User: How does this 70-residue minibinder sit on its target, the bacterial chemotaxis protein CheW?

Starting design: SPKLKLERKDYNIMMRALKSHIERKMSELGKEDTKKLVQETAKKFKKAMKEALKTGDEEGLKKKLKELAQ

Target: MLFLLLNIDNQLYAIASQQVVEVLSLVILKTLPHTPKYVAGVFNYRGSVVPVLDLCQLMHDRPCCEHFSTRIVLINHCGCDRNETSKSEMPHLVGLIAERVVETLQTSETEMVDPNIEVDAAPYLGKIILNAQRMIQCIRPEYLTVTGNQ

Co-folded model of the target and the binder:
Amino acid sequence: MLFLLLNIDNQLYAIASQQVVEVLSLVILKTLPHTPKYVAGVFNYRGSVVPVLDLCQLMHDRPCCEHFSTRIVLINHCGCDRNETSKSEMPHLVGLIAERVVETLQTSETEMVDPNIEVDAAPYLGKIILNAQRMIQCIRPEYLTVTGNQ
Amino acid sequence: SPKLKLERKDYNIMMRALKSHIERKMSELGKEDTKKLVQETAKKFKKAMKEALKTGDEEGLKKKLKELAQ
């Protein structure tokens, strides 16, 4: 299993690399009214309007610092459109702001553990990877809420 | 055993303490012993978290988690 490691509020998180479309530098986002704080805004990606979530805000209640290392990780947010047949329509793309894209990590289920904790309103938190004396939280991006429905 | 339900803020407090404890011990343990330590320590932290939620004492919780990680 191949993961992309991210630094979010000085902690390591992992996303399955097969869900990653592209890693982008920060761009100017158009902010949206009446969205959760963690919805940083939208931008135009190849003619499509793509929502962007701030993972520092989502997970740690503060916005990501705007450093040279800060990135938008573009992911395929697999929803109801997995079988989309439209030729011109992009899949459900979502941008994720993280303070650093660290490295790729090859690992296996033998290095993973479930701490048996459910986090309210956070179904995107997966198992923990134990690798190279590091404890790394997996994120399942397909469970992120991108619209902020009330 | 059933999973503990926490709010994200409380999970972050627990995970910072857990990370600090586990990463200090990992060089001394095999892979399976490390997994057991994660689950055993998380179980202790779950109990402390449940009591702290009754009182709302975040600083007392942080101190208690540090003590349980000794």

Expert: Helix 1 provides most of the interface. Its L4 and L6 form backbone hydrogen bonds with CheW, Y11 rests against target I117, V119 and L125, and L18, K19 and I22 gather around target M135. Helix 2 covers target V113 and L130. All structures and binding changes here are computed predictions, not observations. Residues belong to the binder unless marked as target or CheW.

User: What happens with K3E, L4V, L18V and E23D in helix 1?

Expert: K3 touches target N116 and E118, L4 bonds to target E118, and L18 and E23 meet target M135. The calculation strongly disfavors this step. V4 and V18 keep their partners, but E3 retains little contact and D23 nothing steady. Aspartate may be too short to reach the target backbone. The starting design remains the template, the base for further mutations.

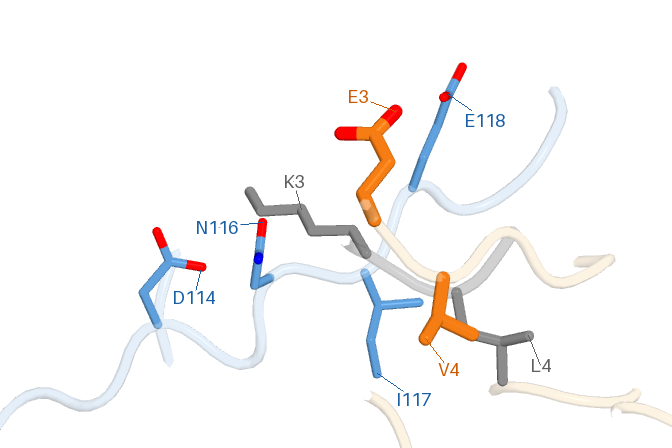
K3E and L4V are shown near target N116 and E118, with old side chains gray, new ones orange and target residues blue. These views use one predicted model apiece and draw its polar contacts as dashes; a bond that most other predictions lack is treated as absent in the text.

User: What about K3S, K19I and K35Y?

Expert: K3 meets target N116 and E118, K19 touches target M135, and K35 in helix 2 bonds to target T110's backbone. By the model, binding becomes much less likely. S3 disengages and Y35 loses the bond, although I19 adds target Q11. Losing these lysine contacts may loosen both helices.

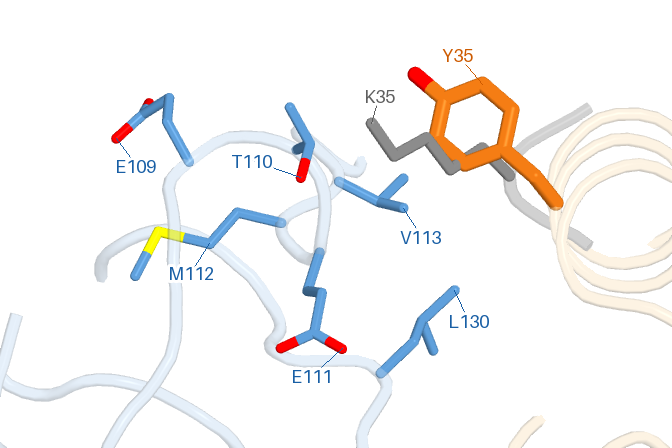
K35Y is shown with target T110, E111 and V113.

User: And M15Y, T34A and K46Y?

Expert: M15 lies against target I128; in helix 2, T34 touches target L130 and K46 has no steady partner. This step is favored by the calculation and becomes the template. Y15 adds target M135 and Q137, hydrogen-bonding to the latter's backbone, while A34 and Y46 make little or no contact. Y15's combination of ring and hydroxyl plausibly helps, though its effect is not isolated.

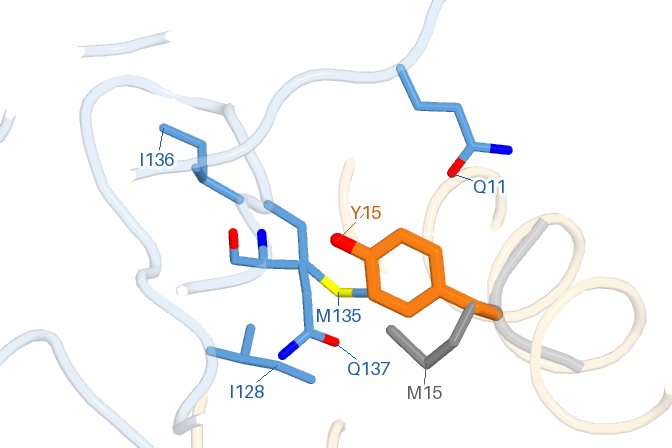
M15Y is shown with target I128, M135 and Q137.

User: How do R16E, L18Y, K19T and V38I fare?

Expert: R16 grazes target Q11, L18 and K19 meet target M135, and V38 covers target V113 and L130. They are strongly disfavored by the calculation. I38 adds target P115 and M135, but T19 and Y15 lose their bonds to CheW's backbone. Added bulk may displace those polar groups.

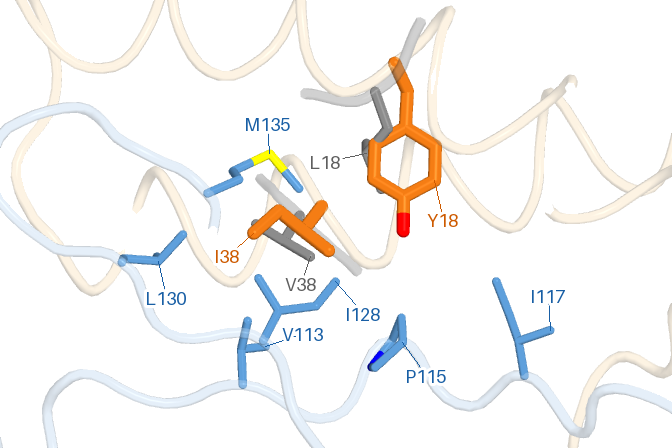
V38I and L18Y are shown with target V113, L130 and M135.

User: What do R8S, M26W and S27A do?

Expert: R8 bonds to target M59's backbone and forms a salt bridge with target D61; farther along helix 1, M26 and S27 touch target Q133. The model rates this variant less likely to bind. W26 adds target N131, but S8 only brushes target V119 and D120. Serine probably cannot replace arginine's reach and charge.

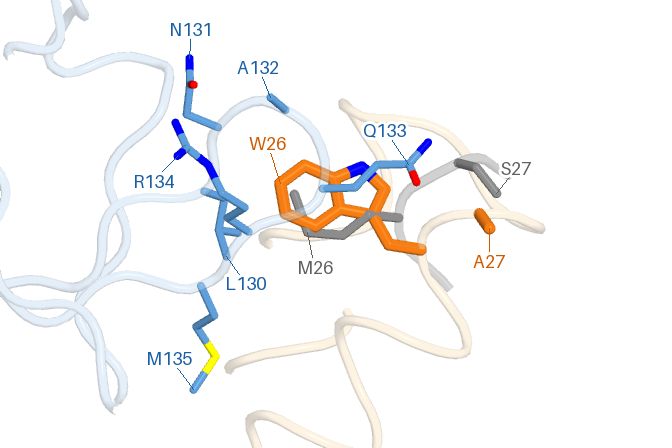
M26W and S27A are shown with target N131, Q133 and R134.

User: What about L4K, R24K and K31L?

Expert: L4 pairs with the backbone of target N116 and E118, R24 has no steady partner, and K31 touches target E111. The calculation is essentially indifferent, so the template stays. K4 keeps the target E118 bond, and L31 still touches target E111. Neither contact seems to require the original side chain.

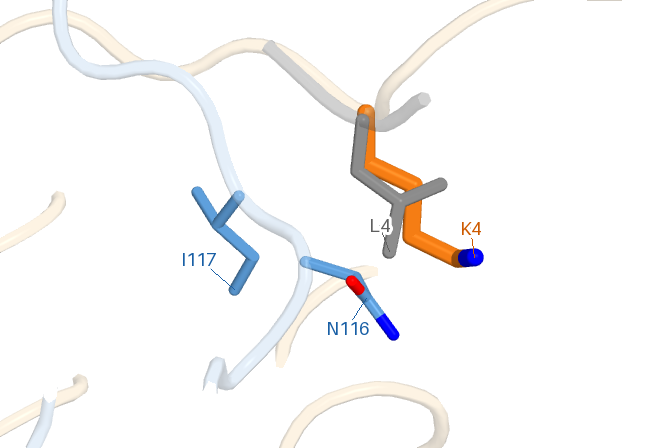
L4K is shown with target N116 and I117.

User: And L6M, K19I, I22Q and A42L?

Expert: L6 pairs with the backbone of target E118 and D120, K19 and I22 meet target M135, and A42 grazes target P115 and I117. Binding is far less likely, by the model. M6 preserves the pairing and L42 touches target P115, but I19 loses target M135, including its backbone bond. That loss, with polar Q22 beside a greasy methionine, may explain the result.

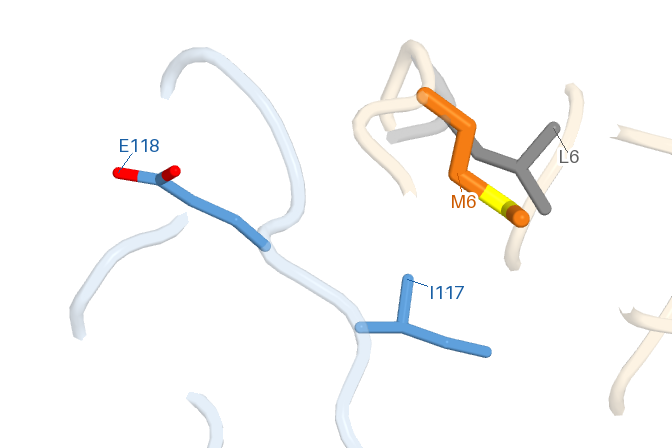
L6M is shown with target I117 and E118.

User: What comes of L4K, K19Q, A34I and G60A?

Expert: L4 bonds to target N116 and E118, K19 bonds to target M135, A34 grazes target L130, and G60 in helix 3 has no steady partner. The calculation favors this combination, making it the template. Q19 keeps its backbone bond and adds a hydrogen bond to target Q11. K4 and L6 lose their backbone pairing, while R8 gains target Y38, L58 and Y124. Glutamine's amide, both donor and acceptor, may suit this shifted arrangement.

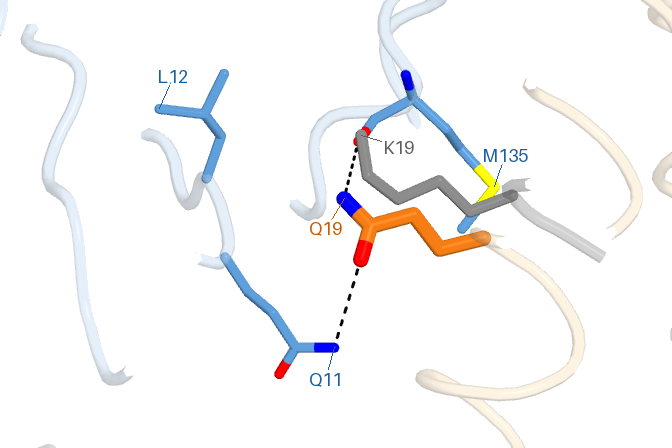
K19Q is shown with target Q11, L12 and M135.

User: How about L6F, N12K and M26F?

Expert: L6 now grazes target A121, N12 bonds to target M59's backbone, and M26 lies against target L130, Q133 and R134. This step is heavily disfavored by the calculation. The binder cannot be placed reliably, so contacts offer no explanation.

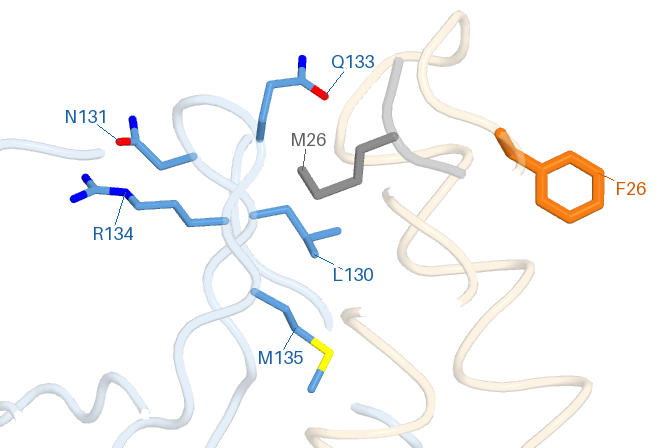
M26F is overlaid on the template's pose beside target L130, Q133 and R134.

User: What happens with R8M, I22L and A42M?

Expert: R8 touches target Y38, L58 and Y124, I22 meets target M135, and A42 meets target P115. By the model, the variant is less likely to bind. L22 keeps its partner and M42 adds target I128 and M135, but M8 touches only target A122, and Y11 loses target E118 and V119. Methionine's inability to replace arginine's hydrogen bond to target L58 may contribute.

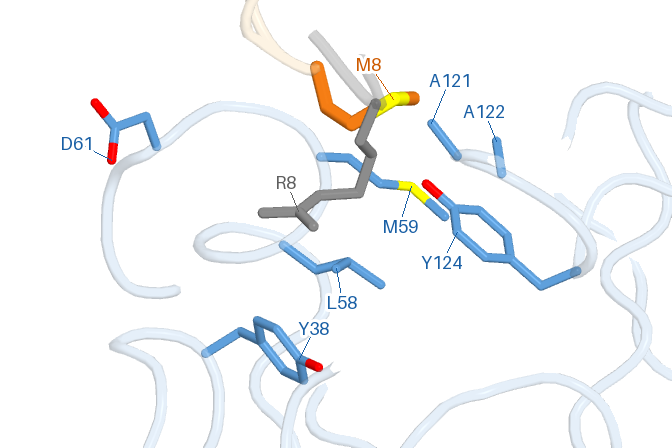
R8M is shown with target Y38, L58, A122 and Y124.

User: And Y11N, I34F and Q39S?

Expert: Y11 lies along CheW's loop from E118 to L125, I34 grazes target L130, and Q39 bonds to target D114's backbone. The calculation strongly disfavors these mutations. No dependable binding arrangement emerges; removing Y11's broad ring is a possible cause.

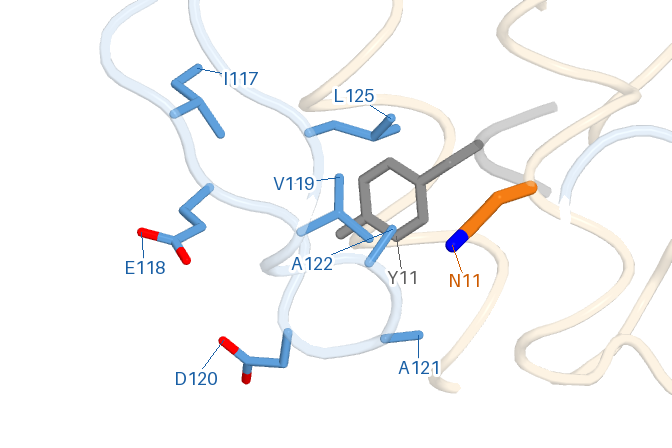
Y11N is shown with target E118, V119 and L125.

User: What about E7N, Y11K and M14H?

Expert: E7 brushes target A121, Y11 occupies that same loop, and M14 touches target I117. The model makes binding much less likely, again without a reliable placement. Both Y11 replacements fit a need for aromatic packing, though neither is tested alone.

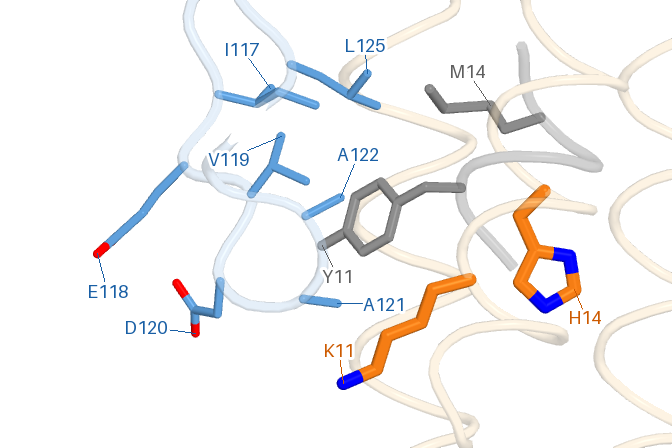
Y11K and M14H are shown with target I117, V119 and L125.

User: How do Y15M, Q19K, Q39L and Y46N fare?

Expert: Y15 touches target Q11, Y13, M135 and Q137, while Q19, Q39 and Y46 bond to target Q11, D114 and E118, respectively. This set is strongly disfavored by the calculation. M15 touches only target I117, and K19 and L39 lose those bonds, though N46 finds CheW's backbone. Giving up Y15's broad contact probably contributes.

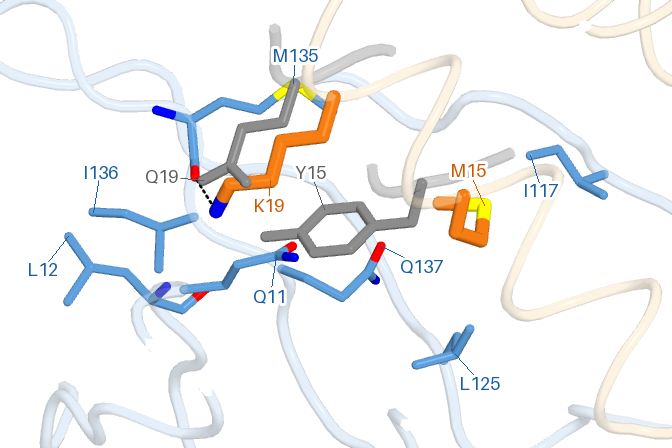
Y15M and Q19K are shown with target Q11, I117, M135 and Q137.

User: What do E7Y, K9Q, R16L and Y46D do?

Expert: E7 and K9 graze target A121 and D61, respectively; R16 bonds to target H60, and Y46 to target E118. Binding is less likely, by the model. Y7 settles against target A121, but L16 and D46 lose those hydrogen bonds. Aspartate may also be repelled by target E118.

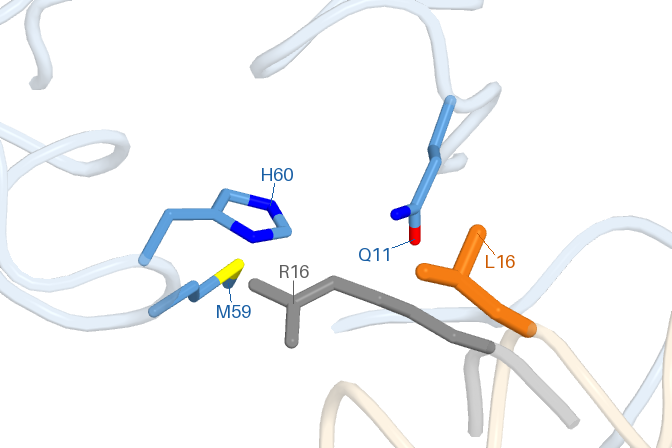
R16L is shown with target Q11, M59 and H60.

User: And K9R, Y15R, S27K and K35F?

Expert: K9 brushes target D61, Y15 spans target Q11, Y13, M135 and Q137, S27 bonds to target Q133, and K35 to target T110. The model finds binding about equally likely, leaving the template unchanged. R9 forms a salt bridge with target D61, R15 bonds to target Y13 and M59, and F35 spreads across target T110 to V113 and L130. These gains may offset lost bonds, including Q19's to target M135.

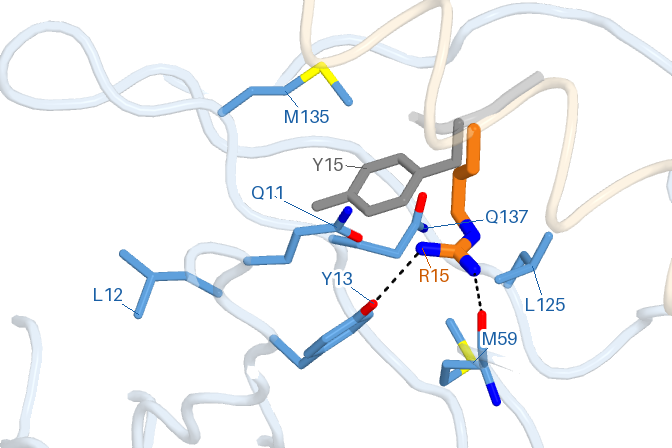
Y15R is shown with target Y13, M59, L125 and Q137.

User: What about D10F, G30S and K31Q?

Expert: D10 in helix 1 and G30 in the following loop lack steady partners, while K31 skims target T110 and E111. The calculation favors this step, and it becomes the template. Q31 bonds to target L130's backbone, and K4 gains target A121 and N149. These contacts may help, but F10 and S30, still without partners, could act indirectly.

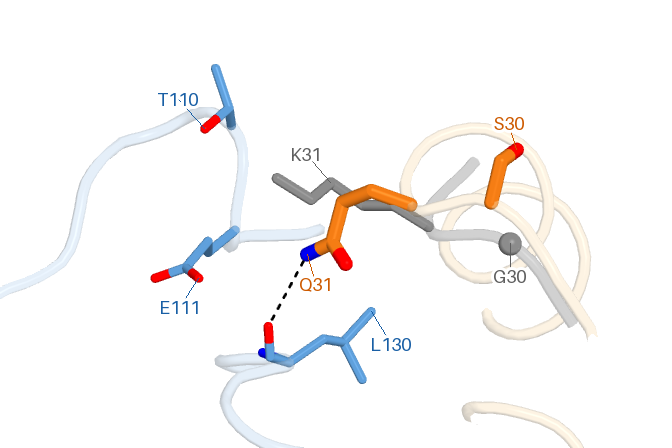
K31Q and G30S are shown with target T110, E111 and L130.

User: What happens with K4L, Q19K, Q31L and Q39I?

Expert: The old residues bond to CheW's backbone at N149, M135, L130 and D114, respectively. The calculation shows no clear preference, so the template stays. K19 keeps its bond; the others lose theirs, with L4 resting on target A121 and Q150, L31 on target E111 and L130, and I39 on target V113. Nonpolar contact apparently compensates.

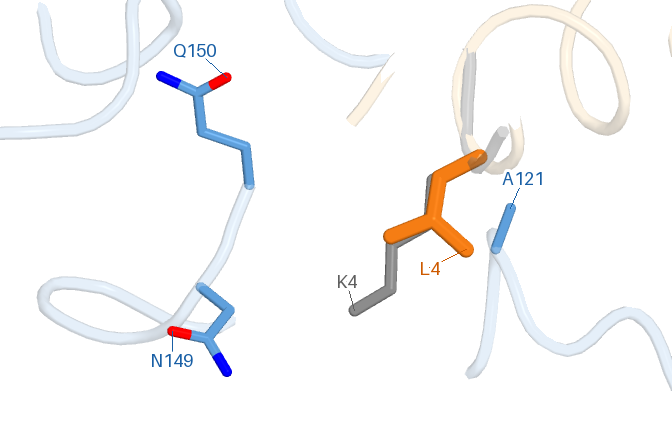
K4L is shown with target A121, N149 and Q150.

User: Which design is best overall, and what does CheW want from a binder?

Expert: The current template, strongly favored over the start by the calculation, carries L4K, D10F, M15Y, K19Q, G30S, K31Q, T34I, K46Y and G60A. Its interface is predicted with confidence.

Final design: SPKKKLERKFYNIMYRALQSHIERKMSELSQEDIKKLVQETAKKFYKAMKEALKTGDEEALKKKLKELAQ

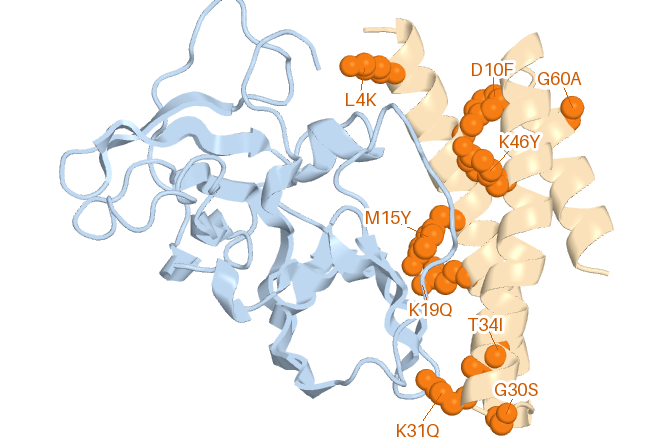
The final complex shows CheW in pale blue and the binder in pale orange, with side chains that differ from the start as orange spheres.

Because mutations come in groups, individual preferences are inferences. The predictions favor nonpolar packing combined with hydrogen bonds to CheW's exposed backbone. On helix 1, that means Y11 against target V119 and L125, and a large hydrogen-bonding residue such as Y15 beside target Q137. Hydrophobic L18 and I22 cover target M135, while glutamine or lysine at 19 and glutamate at 23 reach its backbone. R8, N12 and R16 supply further polar anchors, and M26 and helix 2's V38 cover target L130. Positions 4 and 31 appear more tolerant.

The predictions disfavor combinations that remove Y11's ring, replace R8 or R16, shorten E23, or put isoleucine or threonine at 19. Extra bulk at 26, 38 or 42 does not rescue variants that lose such anchors.